Charged side chains are costly to pull out of water, yet this site mixes them with nonpolar patches and exposed backbone across helices and loops. A binder has to cover the greasy surfaces while finding partners for the polar groups it buries. The target is a helicase associated domain-containing protein from uncultured Prevotella sp., possibly a single domain of it.

Target sequence: MDSIRDIGKNESKWLAHYNELLSYVEEHHQLPDKKKPDNRNLLNWWKYNRKCIKAGKLNADRLEKLRKINEMRYERITEF

Starting antibody Fv: VH: EVQLQQSGPELVQPGASVKISCKTSGYDFTSSPMHWVKQSHGKSLEWIGGILPSIGRTSYKQSFKDKATLTVDKSSSTAYMELNSLTSEDSAVYYCATLARRYWGQGTLVTVSA VL: DILLTQSPAILSVSPGERVSFSCRASQSVDFELHWFQQRINGSPRLLIEYIFYRASGIPSRFSGSGSGTDFTLTINSVESEDIADYYCQQSYSALWTFGSGTKLEIK

Modelled complex:
Amino acid sequence: MDSIRDIGKNESKWLAHYNELLSYVEEHHQLPDKKKPDNRNLLNWWKYNRKCIKAGKLNADRLEKLRKINEMRYERITEF
Amino acid sequence: EVQLQQSGPELVQPGASVKISCKTSGYDFTSSPMHWVKQSHGKSLEWIGGILPSIGRTSYKQSFKDKATLTVDKSSSTAYMELNSLTSEDSAVYYCATLARRYWGQGTLVTVSA
Amino acid sequence: DILLTQSPAILSVSPGERVSFSCRASQSVDFELHWFQQRINGSPRLLIEYIFYRASGIPSRFSGSGSGTDFTLTINSVESEDIADYYCQQSYSALWTFGSGTKLEIK
Repeated sequence: MDSIRDIGKNESKWLAHYNELLSYVEEHHQLPDKKKPDNRNLLNWWKYNRKCIKAGKLNADRLEKLRKINEMRYERITEF
Repeated sequence: EVQLQQSGPELVQPGASVKISCKTSGYDFTSSPMHWVKQSHGKSLEWIGGILPSIGRTSYKQSFKDKATLTVDKSSSTAYMELNSLTSEDSAVYYCATLARRYWGQGTLVTVSA
Repeated sequence: DILLTQSPAILSVSPGERVSFSCRASQSVDFELHWFQQRINGSPRLLIEYIFYRASGIPSRFSGSGSGTDFTLTINSVESEDIADYYCQQSYSALWTFGSGTKLEIK
């Protein structure tokens, strides 16, 4: 299996999670409910990517996409 | 290509109101909150509030809750901030910013004459 | 409010020198610490976001480091065009706060 094909599959999996979470936050302006077991994989994906940001290891393209999701959450502009 | 063009400087009397515009282009206006920031002469930046253009939801710093009103016009991709009951303490440069903190308008100087 | 304390208030250095700007937060801001440049009569310009990430078009002489409450912006070889005020900013809370700034002067 050549490395280009493997990179494409990894990117496709990452984008699938991204698009699923983006669609949810575009509609609801919050992350999925962490108490629902069906949301566990997507929220773990979100947490993993945040750990990569904290370590400085997330590539810039993926950072741009995560930033888009995060800025649409109403907790970023919610009153205190 | 992303551009935020703010309305021109304002010289106003105490007690008046002003409405500052921030016309945007080069991105999807509804994809990111618009933030507004105050900078008094010689001082740091102070966040006023933000608005999510897709649904019009607003958030304000407590000290600006009775001072500022944020609105949007999606058809013209323009955000607005109205400042009411102006005093000399409101004299400042006001900025709009979007796509998180990446793009800023040129600033609008508001001067409240005594 | 999360207070961001910048020190020193003024840095005066010669061209080509390495300079570092300090930002300390009153509580952890996790990784949500960003740096801005503001030239005289200019708008804020994003330099570094999320501690480490240079914004598009920012020269590689700018870098960021730190964690939690203590953060540093570094210019490894200062150029005359770097004369400006520098601010840190946090987005950990929805209430953005900015540091008081550090002015960079070139001898």

HC and LC mark the binder's heavy and light chains, each numbered sequentially rather than by an antibody convention. All structures and changes in binding here are computed, not measured. Each trial modifies the baseline, the best design so far.

What happens when HC H35F in CDR-H1 joins HC S59Y in CDR-H2? The pair underperforms in silico and is dropped. HC Ser59 hydrogen-bonds to the backbone of target Ile77 and Thr78, whereas tyrosine keeps only the packing. HC Phe35 loses the histidine's marginal contact. The missing hydrogen bonds may matter, but neither substitution is isolated.

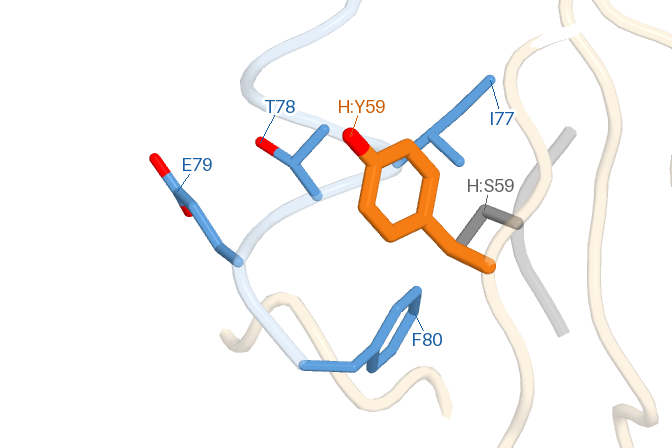
HC S59Y near target Ile77 and Thr78, with the old side chain gray, the new one orange and target residues blue. Only one of the repeated predictions is pictured each time, with dashes for its possible hydrogen bonds; the text goes by what most predictions agree on, which may be fewer bonds.

How does LC A94N in CDR-L3 fare? It ties with the baseline in silico and is not kept. Packing against target Arg76 and Phe80 gives way to a hydrogen bond from the binder's backbone to target Thr78, while HC contacts with target His29 disappear. Gains and losses may cancel.

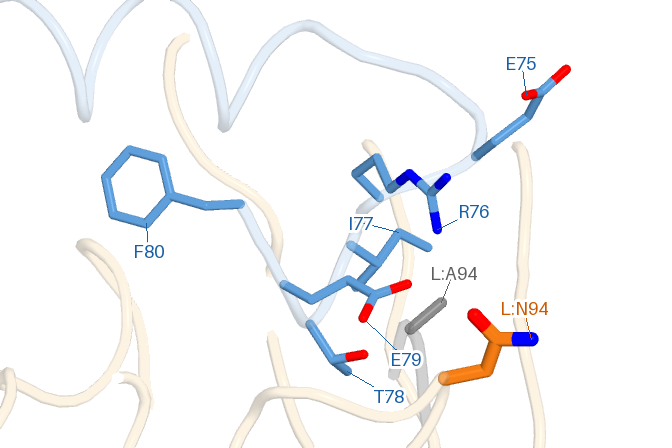
LC A94N beside target Arg76, Thr78 and Phe80.

What does HC S31T do in CDR-H1? Predicted binding is about the same, so the baseline stands. Serine only grazes target Lys68 and Met72. Threonine, one methyl larger, rests against that methionine without evident benefit.

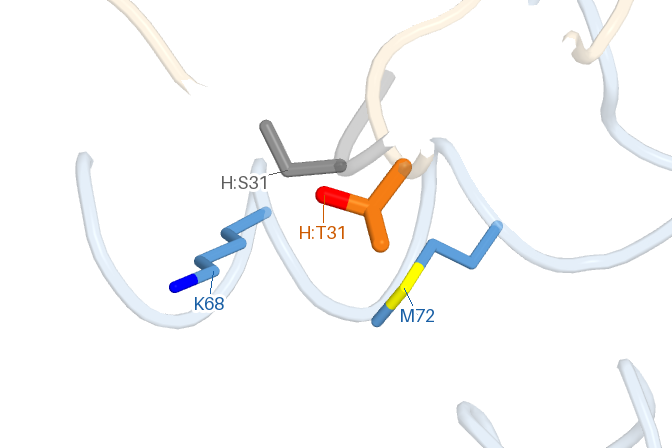
HC S31T with target Lys68 and Met72.

What comes of two tryptophans, HC S59W and LC E32W in CDR-L1? This variant underperforms in silico and is discarded. In the baseline, the serine bonds to target backbone and the glutamate pairs with target Arg76. Bulky rings could disrupt either, but the modelled pose is too uncertain to tell.

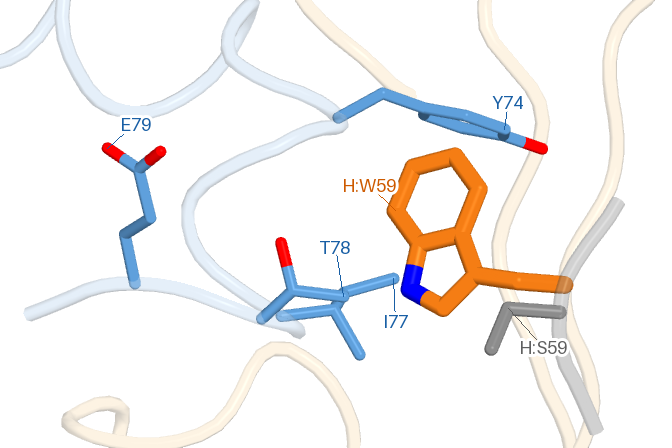
HC S59W near target Tyr74, Ile77 and Thr78.

How do HC L99F in CDR-H3 and LC Y53Q in CDR-L2 perform together? They underperform by a wide margin in silico and are left behind. HC Leu99 scarcely reaches the target, while LC Tyr53 lies against target Gly56, Leu58 and Leu63 and bonds to the backbone of Lys57 and Leu58. Losing that ring is a plausible cause, though the variant cannot be reliably placed.

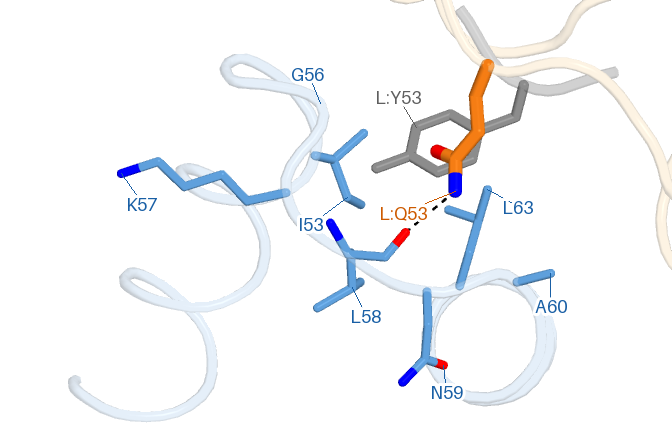
LC Y53Q among target Gly56, Lys57, Leu58 and Leu63.

What follows from HC P33Q in CDR-H1? It outperforms the baseline in silico and takes its place. Proline packs against target Glu71 and Ile77; glutamine retains the Ile77 contact and hydrogen-bonds to Glu71 through its own backbone. Proline has no backbone NH, so the gain may come from freeing the main chain to donate a bond.

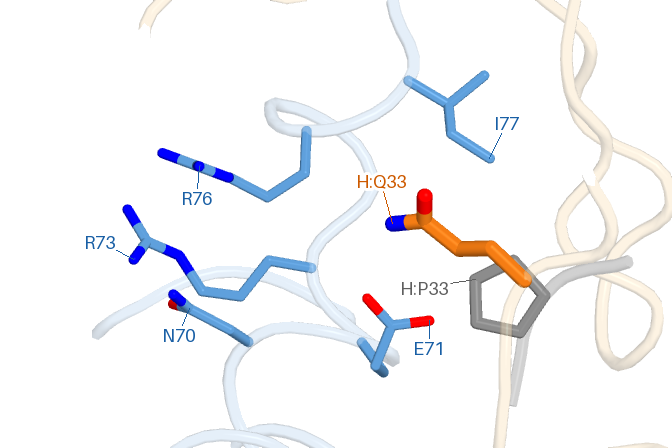
HC P33Q beside target Glu71 and Ile77.

What if HC S31T is paired with LC F31A in CDR-L1? In silico the combination underperforms, and it is set aside. LC Phe31 spans target Arg50, Ile53 and Lys54, but alanine misses Arg50. The threonine again meets target Met72. Since it was neutral earlier, suspicion falls on the lost ring, which can cover the hydrocarbon stems of basic residues.

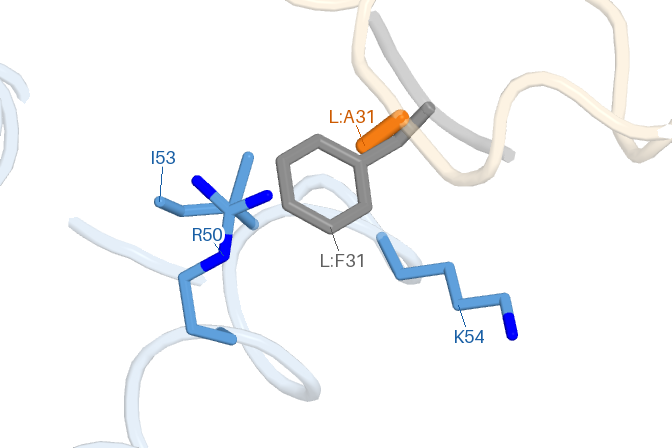
LC F31A with target Arg50, Ile53 and Lys54.

Does HC S31Q change the picture? It performs on a par with the baseline in silico and is not adopted. The longer side chain comes near target Glu26, but like serine it only brushes the surface.

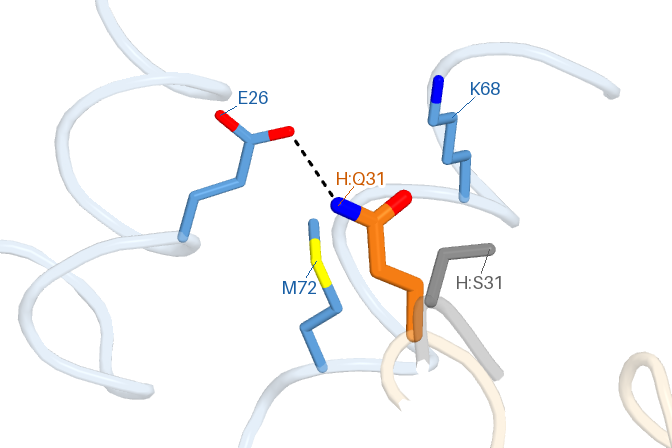
HC S31Q near target Glu26, Lys68 and Met72.

What about two arginines, HC T58R in CDR-H2 and LC F52R in CDR-L2? The prediction hardly moves, and the baseline stays. LC Arg52 trades phenylalanine's packing against target Gly56 for a hydrogen bond to the backbone of target Lys54, perhaps an even exchange. HC Arg58 loses a faint contact with target Thr78.

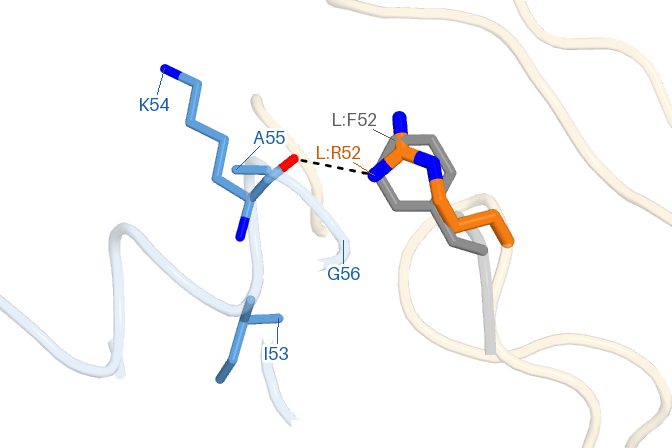
LC F52R beside target Lys54 and Gly56.

How does LC Y53S fare alone? It underperforms severely in silico, so tyrosine stays. No dependable pose emerges. Serine retains a hydroxyl but lacks the ring, suggesting, in line with the glutamine trial, that this target loop needs tyrosine's reach and flat packing surface.

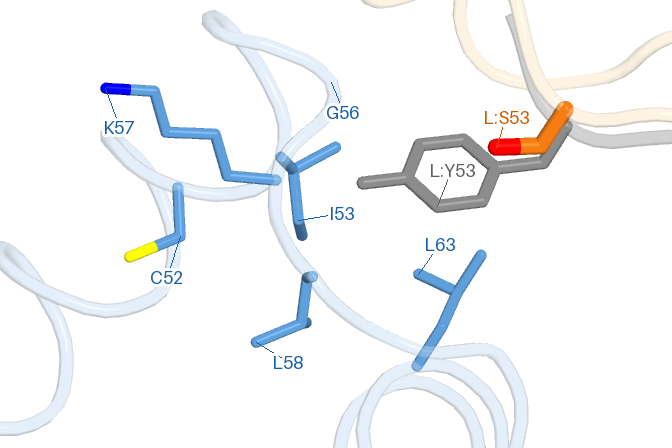
LC Y53S among target Ile53, Gly56, Leu58 and Leu63.

What is the effect of LC Y50P with LC F52I, both in CDR-L2? The pair underperforms in silico and is not carried forward. Proline still meets target Ile53 and Leu63, as tyrosine does, but isoleucine only skims target Gly56, and LC Asp30 loses its salt bridge to target Arg50. Reduced aromatic surface or an altered loop shape could be responsible.

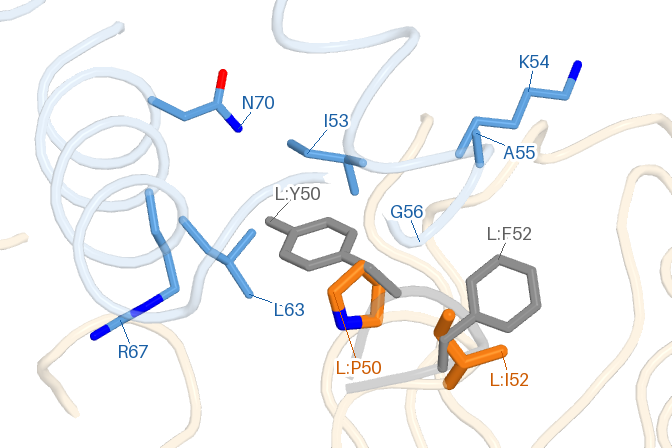
LC Y50P and F52I near target Ile53, Gly56 and Leu63.

Where does LC F52Q lead when combined with LC W96L in CDR-L3? This design outperforms in silico and becomes the baseline. Glutamine only grazes target residues 53 to 56, and neither residue at LC 96 makes lasting target contact, so direct contacts do not explain the gain. Elsewhere, HC Arg101 gains a salt bridge to target Glu71 and LC Tyr53 bonds to the backbone of target Ile53, while two other salt bridges vanish. The effect may be indirect.

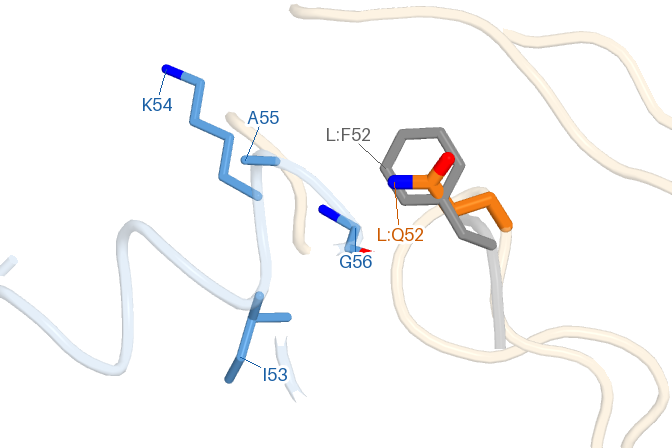
LC F52Q alongside target Ile53 through Gly56.

What results from HC A100G in CDR-H3 plus LC F31V? The variant underperforms in silico and is dropped. HC Ala100 packs against target Arg67 and Glu71 and bonds to the latter through its backbone, whereas glycine hardly makes contact. Valine, like alanine at LC 31, misses target Arg50. Nearby polar contacts rearrange, and either loss of packing could contribute.

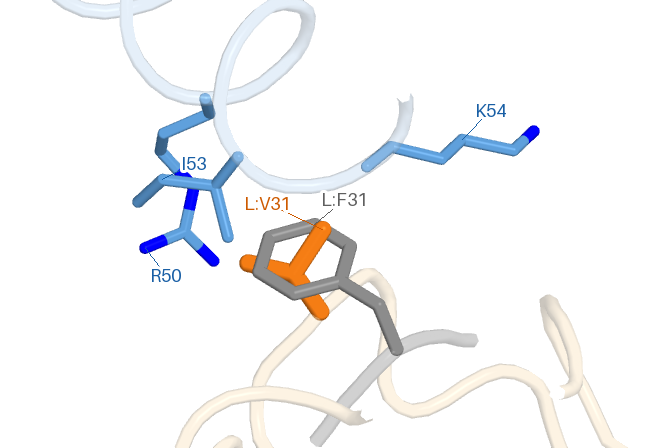
LC F31V with target Arg50, Ile53 and Lys54.

How does the design respond to LC F31Q with LC Y92I in CDR-L3? It greatly underperforms in silico, leaving the baseline unchanged. There is no trustworthy pose to inspect. LC Tyr92 has no stable target contact, which points toward the lost phenylalanine packing, although a structural role for the tyrosine remains possible.

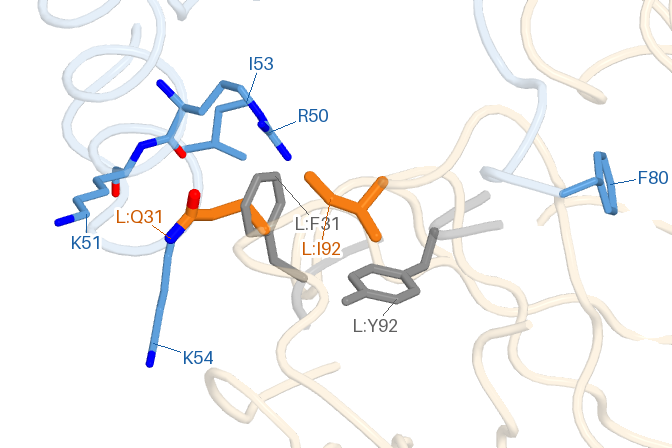
LC F31Q and Y92I with target Arg50, Ile53, Lys54 and Phe80.

What do HC I55Y in CDR-H2 and the framework substitution LC E49Y bring? Together they underperform sharply in silico and are rejected. HC Tyr55 keeps the contact with target His29 and adds Tyr74. LC Tyr49 meets target Leu63 but forfeits glutamate's salt bridge to target Arg67. The added packing may not repay that lost charge pair.

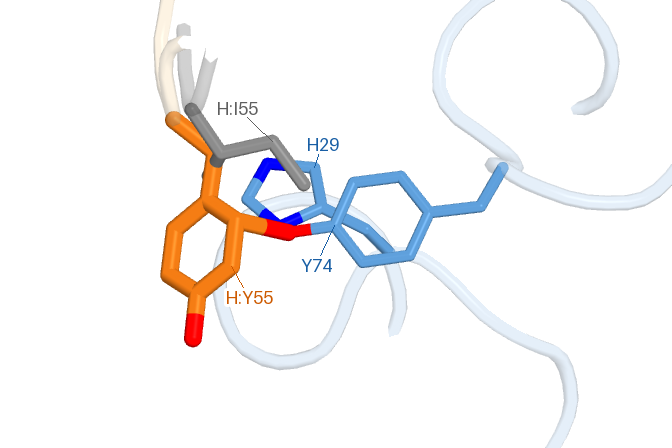
HC I55Y near target His29 and Tyr74.

What happens with HC S31K and, in CDR-H2, HC G50Y? The pair outperforms in silico and forms the new baseline. HC Lys31 makes a salt bridge with target Glu26 and lies against Met72, supplying a charge that serine, threonine and glutamine lack. Where glycine has no steady contact, HC Tyr50 packs against target Tyr74 and bonds to the backbone of Glu75. HC Gln33 also gains a backbone-to-backbone bond with target Glu71. Either substitution, or both, could be responsible.

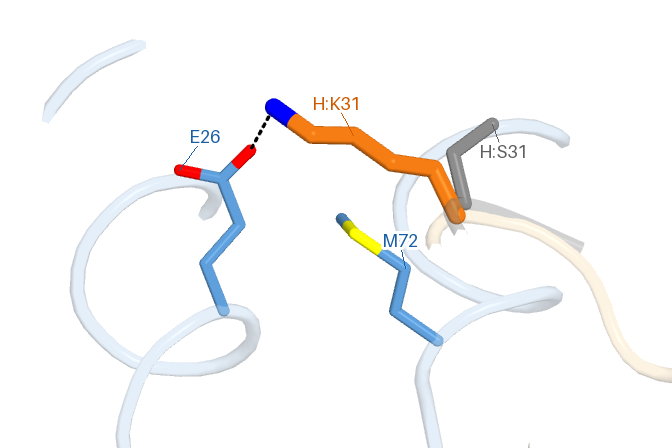
HC S31K with target Glu26 and Met72.

How does LC Y50S compare? It underperforms heavily in silico and is not kept. LC Tyr50 hydrogen-bonds to target Arg50 while covering Ile53 and Leu63. Serine is probably too short to do both, though its pose is uncertain.

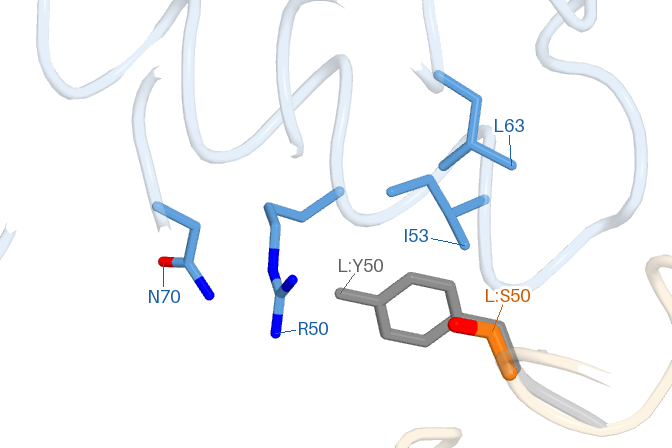
LC Y50S laid onto the earlier design's pose, near target Arg50, Ile53 and Leu63.

The best design carries HC S31K, P33Q and G50Y with LC F52Q and W96L. It far outperforms the start in silico, with a confidently predicted interface.

Final sequence: VH: EVQLQQSGPELVQPGASVKISCKTSGYDFTKSQMHWVKQSHGKSLEWIGYILPSIGRTSYKQSFKDKATLTVDKSSSTAYMELNSLTSEDSAVYYCATLARRYWGQGTLVTVSA VL: DILLTQSPAILSVSPGERVSFSCRASQSVDFELHWFQQRINGSPRLLIEYIQYRASGIPSRFSGSGSGTDFTLTINSVESEDIADYYCQQSYSALLTFGSGTKLEIK

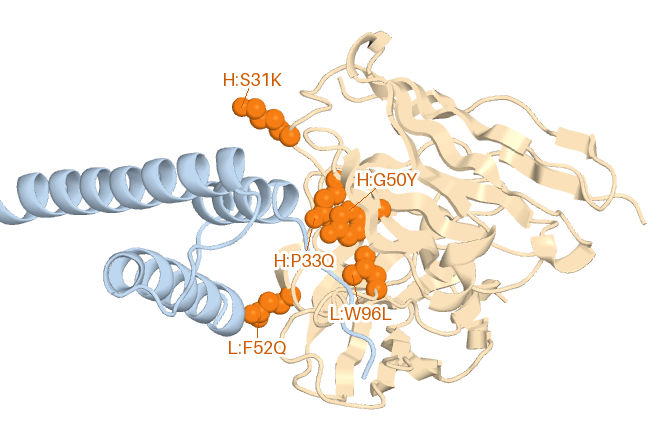
The final complex, with the target pale blue, the binder pale orange and side chains that differ from the start as orange spheres.

For this target, the predictions favor aromatic cover around its Ile53: tyrosines at LC 50 and 53, which both pack and hydrogen-bond, and probably phenylalanine at LC 31. They also favor a residue at HC 33 whose backbone can bond to target Glu71, as glutamine's does. Paired substitutions give less direct support to alanine at HC 100, lysine at HC 31 facing target Glu26, and tyrosine at HC 50 against target Tyr74.

The favored design meets target Lys54, Arg50 and Arg67 with acidic residues at LC 30, 32 and 49, respectively, while LC 52 tolerates polar side chains. The predictions argue against shrinking the rings at LC 31, 50 and 53 and, more tentatively, against putting bulky aromatics in place of HC Ser59 or the salt-bridging LC glutamates.